The binder covered a patch of β-strands and adjoining loops on a bacterial enzyme of the catechol 2,3-dioxygenase-like lactoylglutathione lyase family. This surface presented valines, an isoleucine and a tyrosine, bordered by polar side chains and exposed backbone. All structures and effects on binding described here were estimates from computational prediction, not measurements.

Target sequence: MEISGIAHIQITVNDLQQAMPFYESVLGFMGMQPVVKAPNGLYMIGGKTAVALTRSSSAHRETPFDQRRIGLHHLCFRAKAAEDIDALYEFLVEKGVTIVHPPEEGDWAPGYYSLLFEDPEGIRLEVNFVPGKGHFANLEQLPLKTLPGYEHYPE

Starting binder, a 68-residue helical minibinder: SEEEKEDKFMQKLFQLAMGIEQILYGGNEVTKEQIESIYDYAEENNIPETYIASDARKKLEALYKKLS

Here is the predicted structure of the unmutated complex.
Amino acid sequence: MEISGIAHIQITVNDLQQAMPFYESVLGFMGMQPVVKAPNGLYMIGGKTAVALTRSSSAHRETPFDQRRIGLHHLCFRAKAAEDIDALYEFLVEKGVTIVHPPEEGDWAPGYYSLLFEDPEGIRLEVNFVPGKGHFANLEQLPLKTLPGYEHYPE
Amino acid sequence: SEEEKEDKFMQKLFQLAMGIEQILYGGNEVTKEQIESIYDYAEENNIPETYIASDARKKLEALYKKLS
């Protein structure tokens, strides 16, 4: 058995009126398109996946996001080119989006390039680019044991 | 409760979204009846057609005319 990827991610947010324009704008810039857009939900599709929004229940409406709490740490989308990361950054800055770090190279793989930002409620979002066939396309040519922190993860 | 009713409506709404996704992006042959079922489903579940995104509605209508 082999999966083809994540079909959708459904995100619960506290303030839909604030979140829906953010996600429509940002995901739209990244090439995703709305299929459903209602006062109480959004369903965006692109890259063989979907992102959906729903509102938190009243019992949890005051609970903030925290990436160190059990659940979601962050989401990462894959861009097709490093230039897309730079273009997204300029778009996010123009929109006043909270930037965690600007586009920069990371230590996860050779040429790993990414941008990290937040939605209006602090949900952490990353967009990366990895040159070549992807950072797992040929593991023999990119041995994981040379990466930072490898020796801390037993097999 | 009102939250239970909203949850059920959201399930119906996202089922509609997944149906539209299958028709427009699923890569299979599509029939007029499948497109009609999108609108029938919306009506049966009290989902306004305006909740279907404008570009998605335009694509569904264009595909419907092409299949005639």
């Amino acid at each position: 058995m082999e999966i083809s990827g994540i079909a959708h991610i459904q995100i619960t947010v506290n303030d839909l009126q604030q979140a829906m324009p953010f996600y429509e704008s940002v995901l739209g810039f990244m090439g995703m398109q709305p299929v459903v857009k209602a006062p109480n939900g959004l369903y965006m599709i692109g890259g063989k996946t979907a992102v959906a929004l729903t509102r938190s229940s009243s019992a949890h409406r005051e609970t903030p996001f925290d990436q160190r709490r059990i659940g979601l740490h962050h989401l990462c989308f894959r861009a097709k080119a490093a230039e897309d990361i730079d273009a997204l950054y300029e778009f996010l800055v123009e929109k006043g989006v909270t930037i965690v770090h600007p586009p920069e190279e990371g230590d996860w793989a050779p040429g790993y390039y990414s941008l990290l930002f937040e939605d209006p409620e602090g949900i952490r979002l990353e967009v990366n680019f990895v040159p070549g066939k992807g950072h797992f396309a040929n593991l023999e040519q990119l041995p994981l044991k040379t990466l930072p922190g490898y020796e801390h993860y037993p097999e | 409760s009102e939250e239970e009713k909203e949850d059920k409506f959201m399930q119906k709404l996202f089922q509609l979204a997944m149906g539209i996704e299958q028709i427009l992006y699923g890569g299979n042959e599509v029939t007029k009846e499948q497109i009609e079922s999108i609108y029938d489903y919306a009506e049966e579940n009290n989902i306004p057609e305006t909740y279907i995104a404008s570009d998605a509605r335009k694509k569904l209508e264009a595909l419907y005319k092409k299949l005639s």

In the starting model, binder helix 1 lay across the strands, with E3 at the target's S57 and S58, F14 and A17 against its Y43, and Y25 at its Q33 and I45. In a binder loop, Y51 and A53 made backbone hydrogen bonds to target K37 and V35. Each design was built from, and compared with, the best one so far, termed the current lead.

Design 1 introduced E6→Y, L13→F and Q34→M, and the expectation was stronger binding. Binder E6 had only grazed target N40, whereas Y6 lay against target N40 and R55 and hydrogen-bonded to their backbones. Binder F13 kept the leucine's contact with target V36 and extended to K37, A38 and G41, while binder position 34 stayed off the interface. The aromatic rings probably covered surface that the smaller residues had left open, although their contributions were not separated. This design became the current lead.

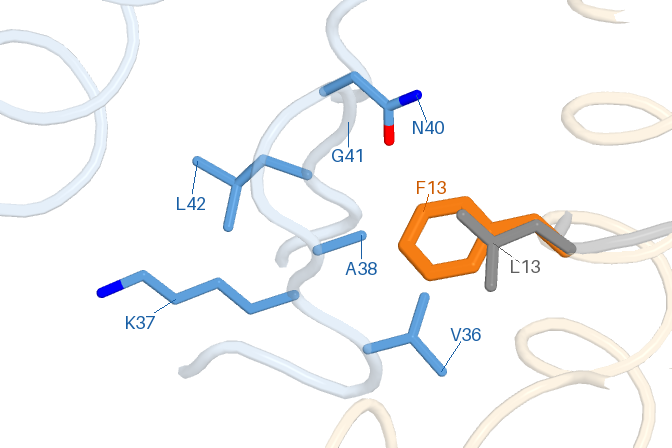
L13→F is shown with the old side chain in gray, the new one in orange, and target residues including V36, K37, A38 and G41 in blue. Here and below, any dashes link polar atoms that lie close in one sampled model; the text goes by what most predictions agree on, which may be fewer bonds.

With D7→E and M10→I adopted in design 2, the target was predicted to be held more tightly. Binder position 7 made no lasting contact in either form. M10 had rested on target G41, while I10 lightly brushed target N40, G41, L53 and T54, and binder K59 lost its hydrogen bond to target Q33. These contacts did not explain the gain. Both substitutions were carried forward.

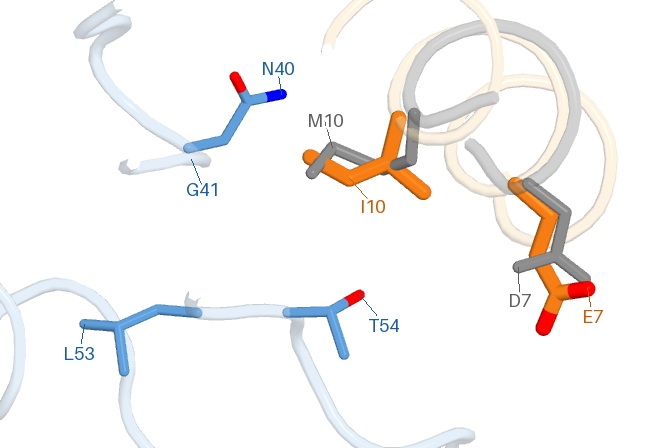
M10→I and D7→E are shown with target N40, G41, L53 and T54.

With E3→A, Y6→R, E21→G and A53→S in place, design 3 plausibly bound far worse, according to the prediction, and could not be placed reliably on the target. In the current lead, E3 had hydrogen-bonded to target S58, Y6 to target N40, T54 and R55, and E21 to target Y43, while A53 sat against target P34 and V35. Disturbing these anchors together, with a glycine that could loosen helix 1, was a likely cause.

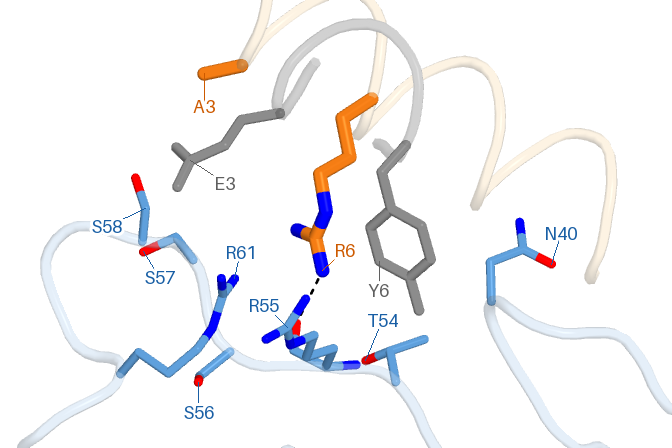
Y6→R and E3→A are shown with target N40, T54, R55, S57 and S58.

F13→A, E21→Q and I52→R, applied in design 4, yielded a far looser predicted binder with no dependable binding mode. Alanine could hardly cover the target's V36, K37, A38 and G41 as F13 had, and glutamine may have been a weaker partner than charged E21 for the hydroxyl of target Y43. Binder I52 had only skimmed target V35 and V36. The current lead was retained.

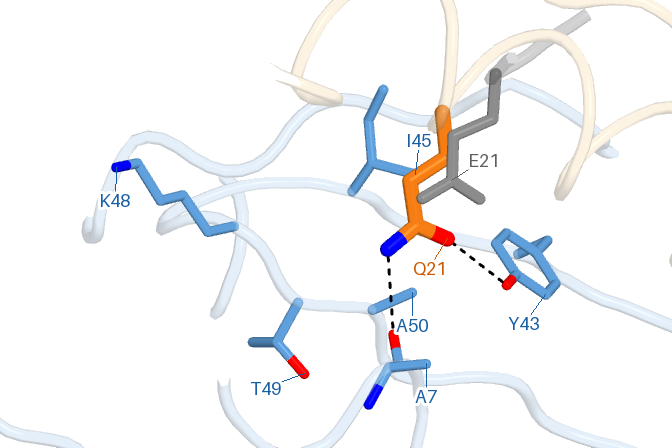
E21→Q is shown with target Y43, I45 and K48.

For design 5, carrying E3→I, F14→V, A17→N and Y51→Q, the estimate was much weaker binding, and the position of the binder was uncertain. Binder F14 had nestled among target Q10, Y43, A52 and T54, and A17 against target V36 and Y43. Valine probably underfilled the first site, while asparagine brought a larger, polar group into the second. The side chains facing target S58 and P39 also changed, so no single cause could be assigned.

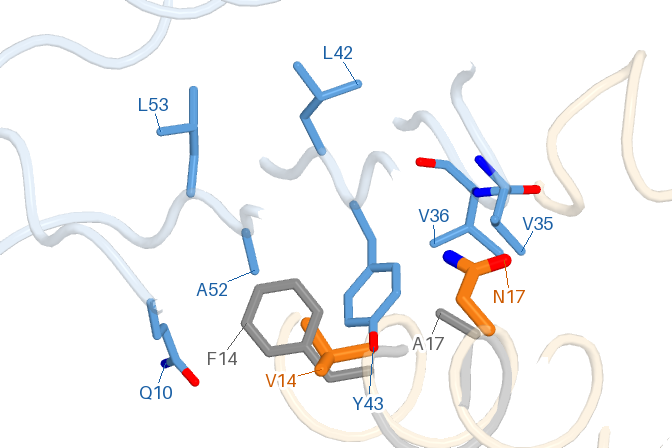
F14→V and A17→N are overlaid on the earlier design's pose, with target Q10, V36, Y43 and A52.

Had E3→R, F9→G and F14→L been adopted from design 6, the modelled hold on the target would have been far weaker. Binder R3 lost the glutamate's contacts with target S57 and S58. G9 made a backbone hydrogen bond to target N40 but had no ring to lay against A38 and N40, and L14 retained only target Y43 among its predecessor's partners. Binder Y6 also shifted from target N40 toward S56 and S57, suggesting a poorer fit along this end of the helix.

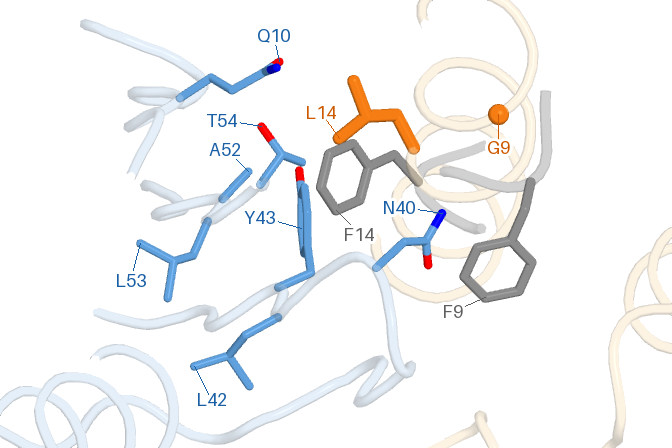
F14→L and F9→G are shown with target Q10, N40, Y43, A52 and T54.

With D40→A and E61→D in place, design 7 was predicted to bind about as well as the current lead. These binder positions, in helices 2 and 3, had no persistent target contact before or after, which probably explained their tolerance. Neither substitution was kept.

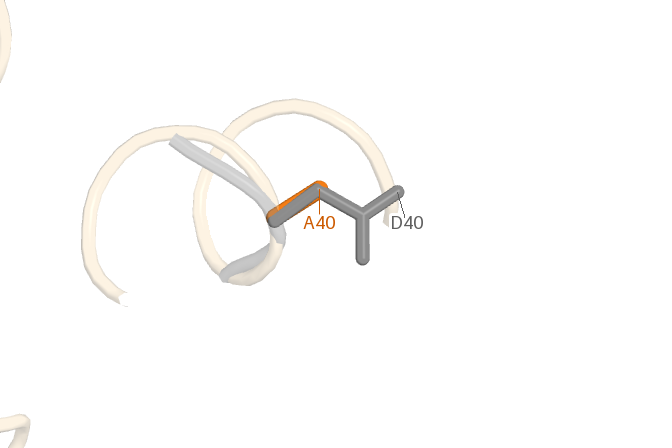
D40→A is shown, with no target residue close enough to be drawn.

F13→Q, F14→I, Y51→F and I52→M, applied in design 8, gave a far looser computed complex. Binder Q13 reached only target V36, and I14 kept target Q10 and Y43 but lost A52 and T54. In the binder loop, F51 preserved the tyrosine's contacts with target K37, A38 and P39, and position 52 remained marginal. The loss therefore seemed to arise mainly from removing the helix 1 rings.

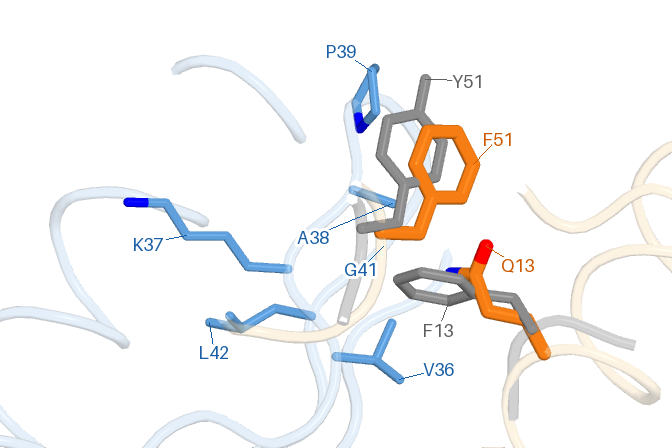
Y51→F and F13→Q are shown with target V36, K37, A38 and P39.

Design 9 combined I10→L, F13→A, M18→G and Y51→Q, which were expected to weaken binding greatly. Binder A13 scarcely reached target V36, and G18 gave up the methionine's contact with target Y43. Q51 maintained the loop's contacts, L10 settled against target T54, and binder Y25 and K59 gained hydrogen bonds to target Q33. These additions apparently could not offset the nonpolar surface removed from the middle of helix 1.

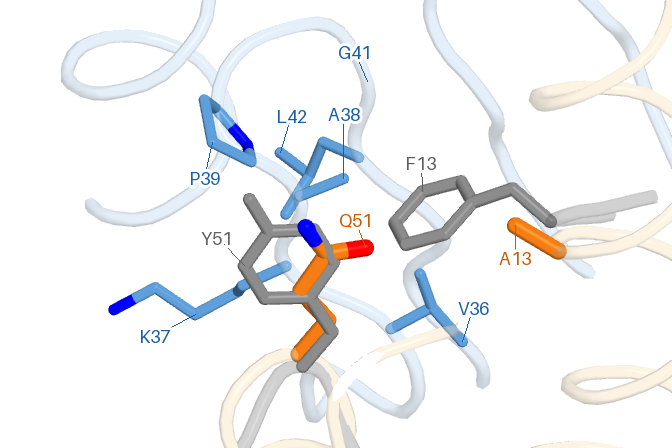
Y51→Q and F13→A are shown with target V36, K37, A38 and P39.

When design 10 took on Y6→F, Y25→L and Y51→W, the target was predicted to be held far more weakly. Binder F6 rested on target T54 without the tyrosine's hydrogen bonds, and nearby E3 lost its hold on target S57 and S58, although binder E2 bonded to S58 instead. L25 no longer reached target I45, whereas W51 kept the existing loop contacts. Both ends of helix 1 thus appeared less well anchored, and the current lead stood.

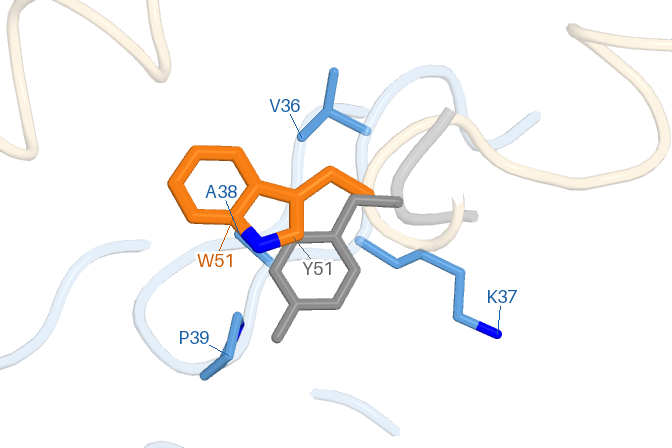
Y51→W is shown with target V36, K37, A38 and P39.

With Q11→T and D40→A in place, design 11 showed essentially unchanged predicted binding. Neither binder position engaged the target steadily in either form, even though position 11 belonged to the interface helix. The substitutions were not carried forward.

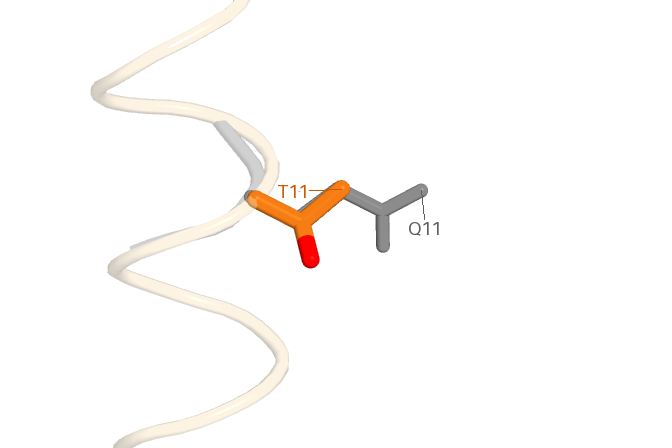
Q11→T is shown, with no target residue near enough to appear.

Q15→E, M18→Q, E33→Q and A56→S, applied in design 12, yielded a tighter predicted binder. Binder Q18 lay against target Y43 as methionine had, S56 grazed target P34 as well as V35, and Y25 regained its hydrogen bond to target Q33. Binder positions 15 and 33 stayed out of contact. The restored bond may have helped, but these modest changes did not identify the substitution responsible. All were retained in the new current lead.

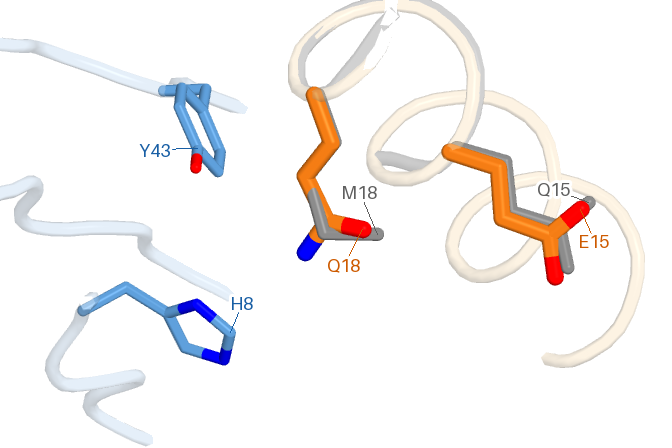
M18→Q and Q15→E are shown with target H8 and Y43.

For design 13, the expectation was that E3→N and Q18→N weakened binding. Binder N3 reproduced the glutamate's contacts with target S57 and S58. N18 hydrogen-bonded to target Y43 instead of lying against it, and binder F9 lost contact with target A38. The shorter side chain at position 18 may have covered the tyrosine less well, though an effect of the lost charge at position 3 could not be excluded.

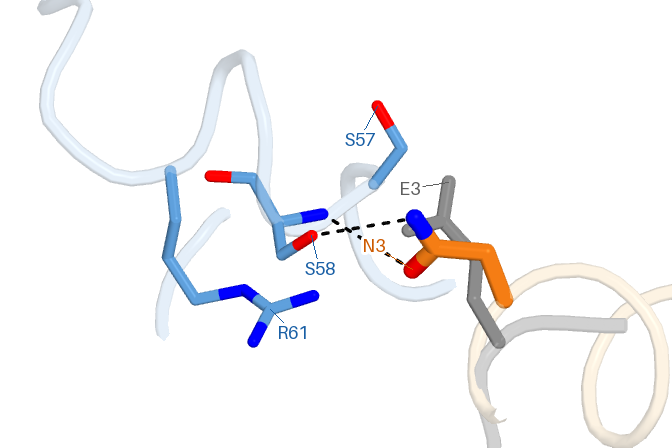
E3→N is shown with target S57, S58 and R61.

Had I10→F and F13→I been adopted from design 14, the predicted grip on the target would have been much looser. Binder F10 made fuller contact than isoleucine, meeting target Q10, L53 and T54, but I13 retained only target V36. Binder F9 also lost target A38 and N40, and F14 lost target T54. Despite new hydrogen bonds from binder S56 and K59, a ring at position 10 did not compensate, and it may have displaced its neighbours.

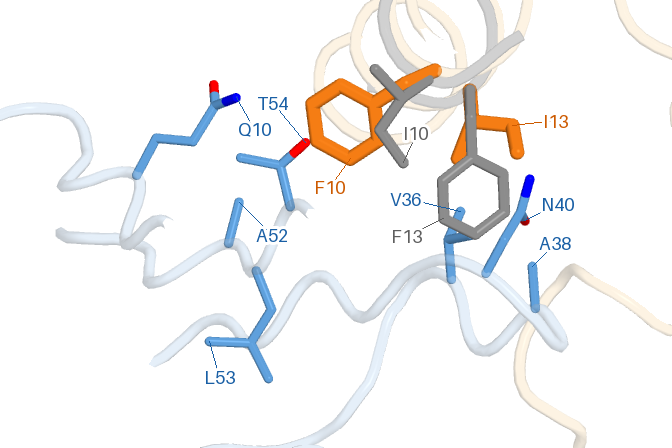
F13→I and I10→F are shown with target Q10, V36, A38, L53 and T54.

With E3→S, A17→F, Y51→I and K59→Q in place, design 15 was modelled as binding far worse, and no trustworthy arrangement emerged. Binder A17 had fitted against target V36 and Y43, where a phenyl ring probably lacked room. The contacts of binder E3 with target S58 and of Y51 with target A38 and P39 may also have suffered, whereas K59 had been only at the fringe of target Q33.

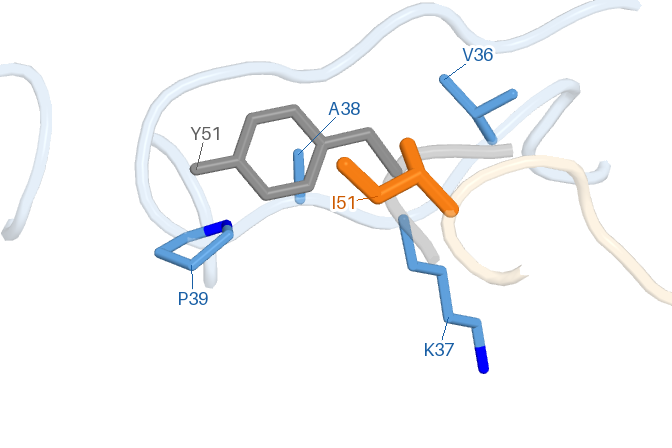
Y51→I is shown with target V36, K37, A38 and P39.

E3→N, I10→Q, F14→E and I52→W, applied in design 16, produced a far weaker predicted binder whose placement was unresolved. Binder I10 and I52 had made only glancing contacts, and asparagine at position 3 had preserved the local contacts in design 13. Suspicion therefore fell chiefly on F14→E, which substituted a carboxylate, costly to bury, for the ring lying against target Y43 and A52.

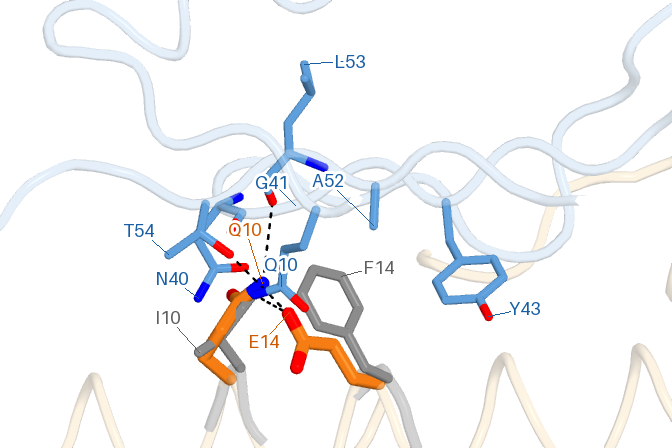
F14→E and I10→Q are shown with target Q10, Y43, A52, L53 and T54.

Design 17 carried F9→Y, F14→I, A17→L and K59→E, and the estimate was a large loss of binding, with no reliable complex. It removed the binder's F14 ring and enlarged A17, both of which had met target Y43, probably leaving a gap beside a point of crowding. The effects of altering binder F9, at target A38 and N40, and reversing the charge of K59, near target Q33, could not be separated.

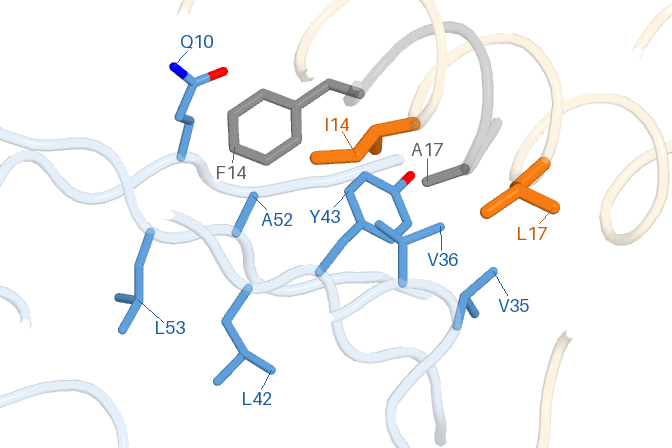
F14→I and A17→L are overlaid on the earlier design's pose, with target Q10, V36, Y43 and A52.

When design 18 took on F14→I, A17→I and S56→F, the target was predicted to be held far more weakly, in no well-defined orientation. Isoleucine at binder position 14 had already failed to reach target A52 and T54 in design 8. Added bulk at position 17, facing target V36 and Y43, and at position 56, beside target P34 and V35, may also have prevented a close approach.

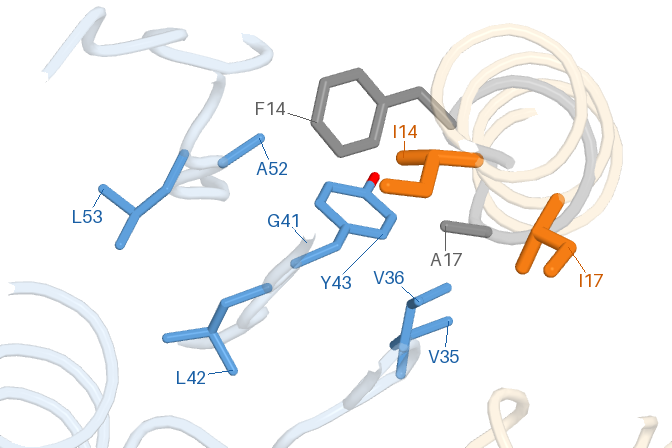
F14→I and A17→I are shown with target V35, V36, Y43 and A52.

With S56→A and K58→R in place, design 19 was computed to bind about the same as the current lead, which was kept. Binder A56 brushed target V35 but no longer P34, and position 58 remained out of contact. This suggested that the serine had contributed little to the gain in design 12.

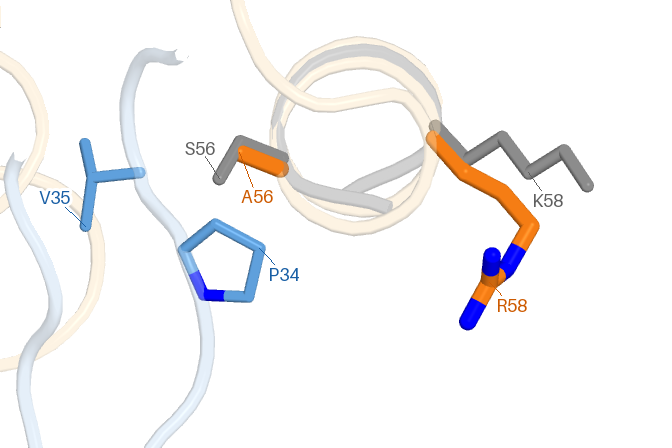
S56→A and K58→R are shown with target P34 and V35.

Design 12 was the best overall, with a confidently modelled interface and far better predicted binding than the starting binder. It carried E6→Y, D7→E, M10→I, L13→F, Q15→E, M18→Q, E33→Q, Q34→M and A56→S.

Final sequence: SEEEKYEKFIQKFFELAQGIEQILYGGNEVTKQMIESIYDYAEENNIPETYIASDSRKKLEALYKKLS

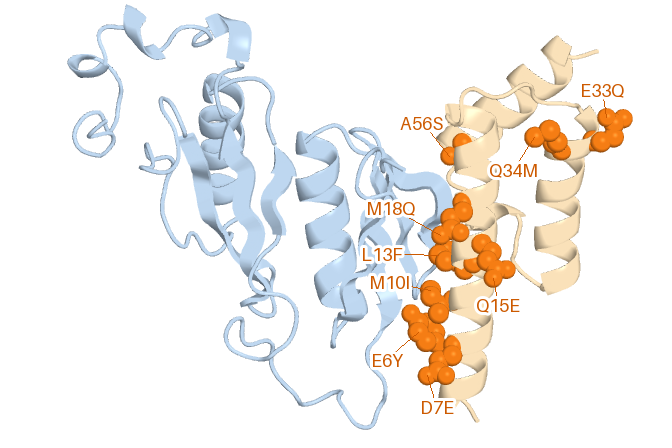
The final complex is shown with the target in pale blue, the binder in pale orange, and side chains that differ from the start as orange spheres.

Because substitutions were always combined, preferences at single positions remained inferences. The predictions favored a helix that laid aromatic rings across the target's strands: binder F13 over target V36, K37, A38 and G41, F14 among target Q10, Y43, A52 and T54, and F9 at target A38 and N40. Beside these they favored a small alanine at binder position 17 and a side chain at position 18 long enough to lie against target Y43, such as glutamine. Around this core, the preferred anchors were binder E3 and Y6, hydrogen-bonded to the target's S58 and its N40, T54 and R55 respectively, and binder E21 and Y25, bonded to the target's Y43 and Q33.

The predictions also favored keeping binder Y51 and A53 paired with the backbone of target K37 and V35; other residues at position 51 could maintain that pairing, but none appeared in an improved design. Substitutions confined to positions with little or no contact were mostly neutral. The changes to avoid, by these predictions, were non-aromatic residues at binder positions 13 and 14, added bulk at 17, glycine within helix 1, and removal of the hydrogen-bonding side chains at either end of that helix.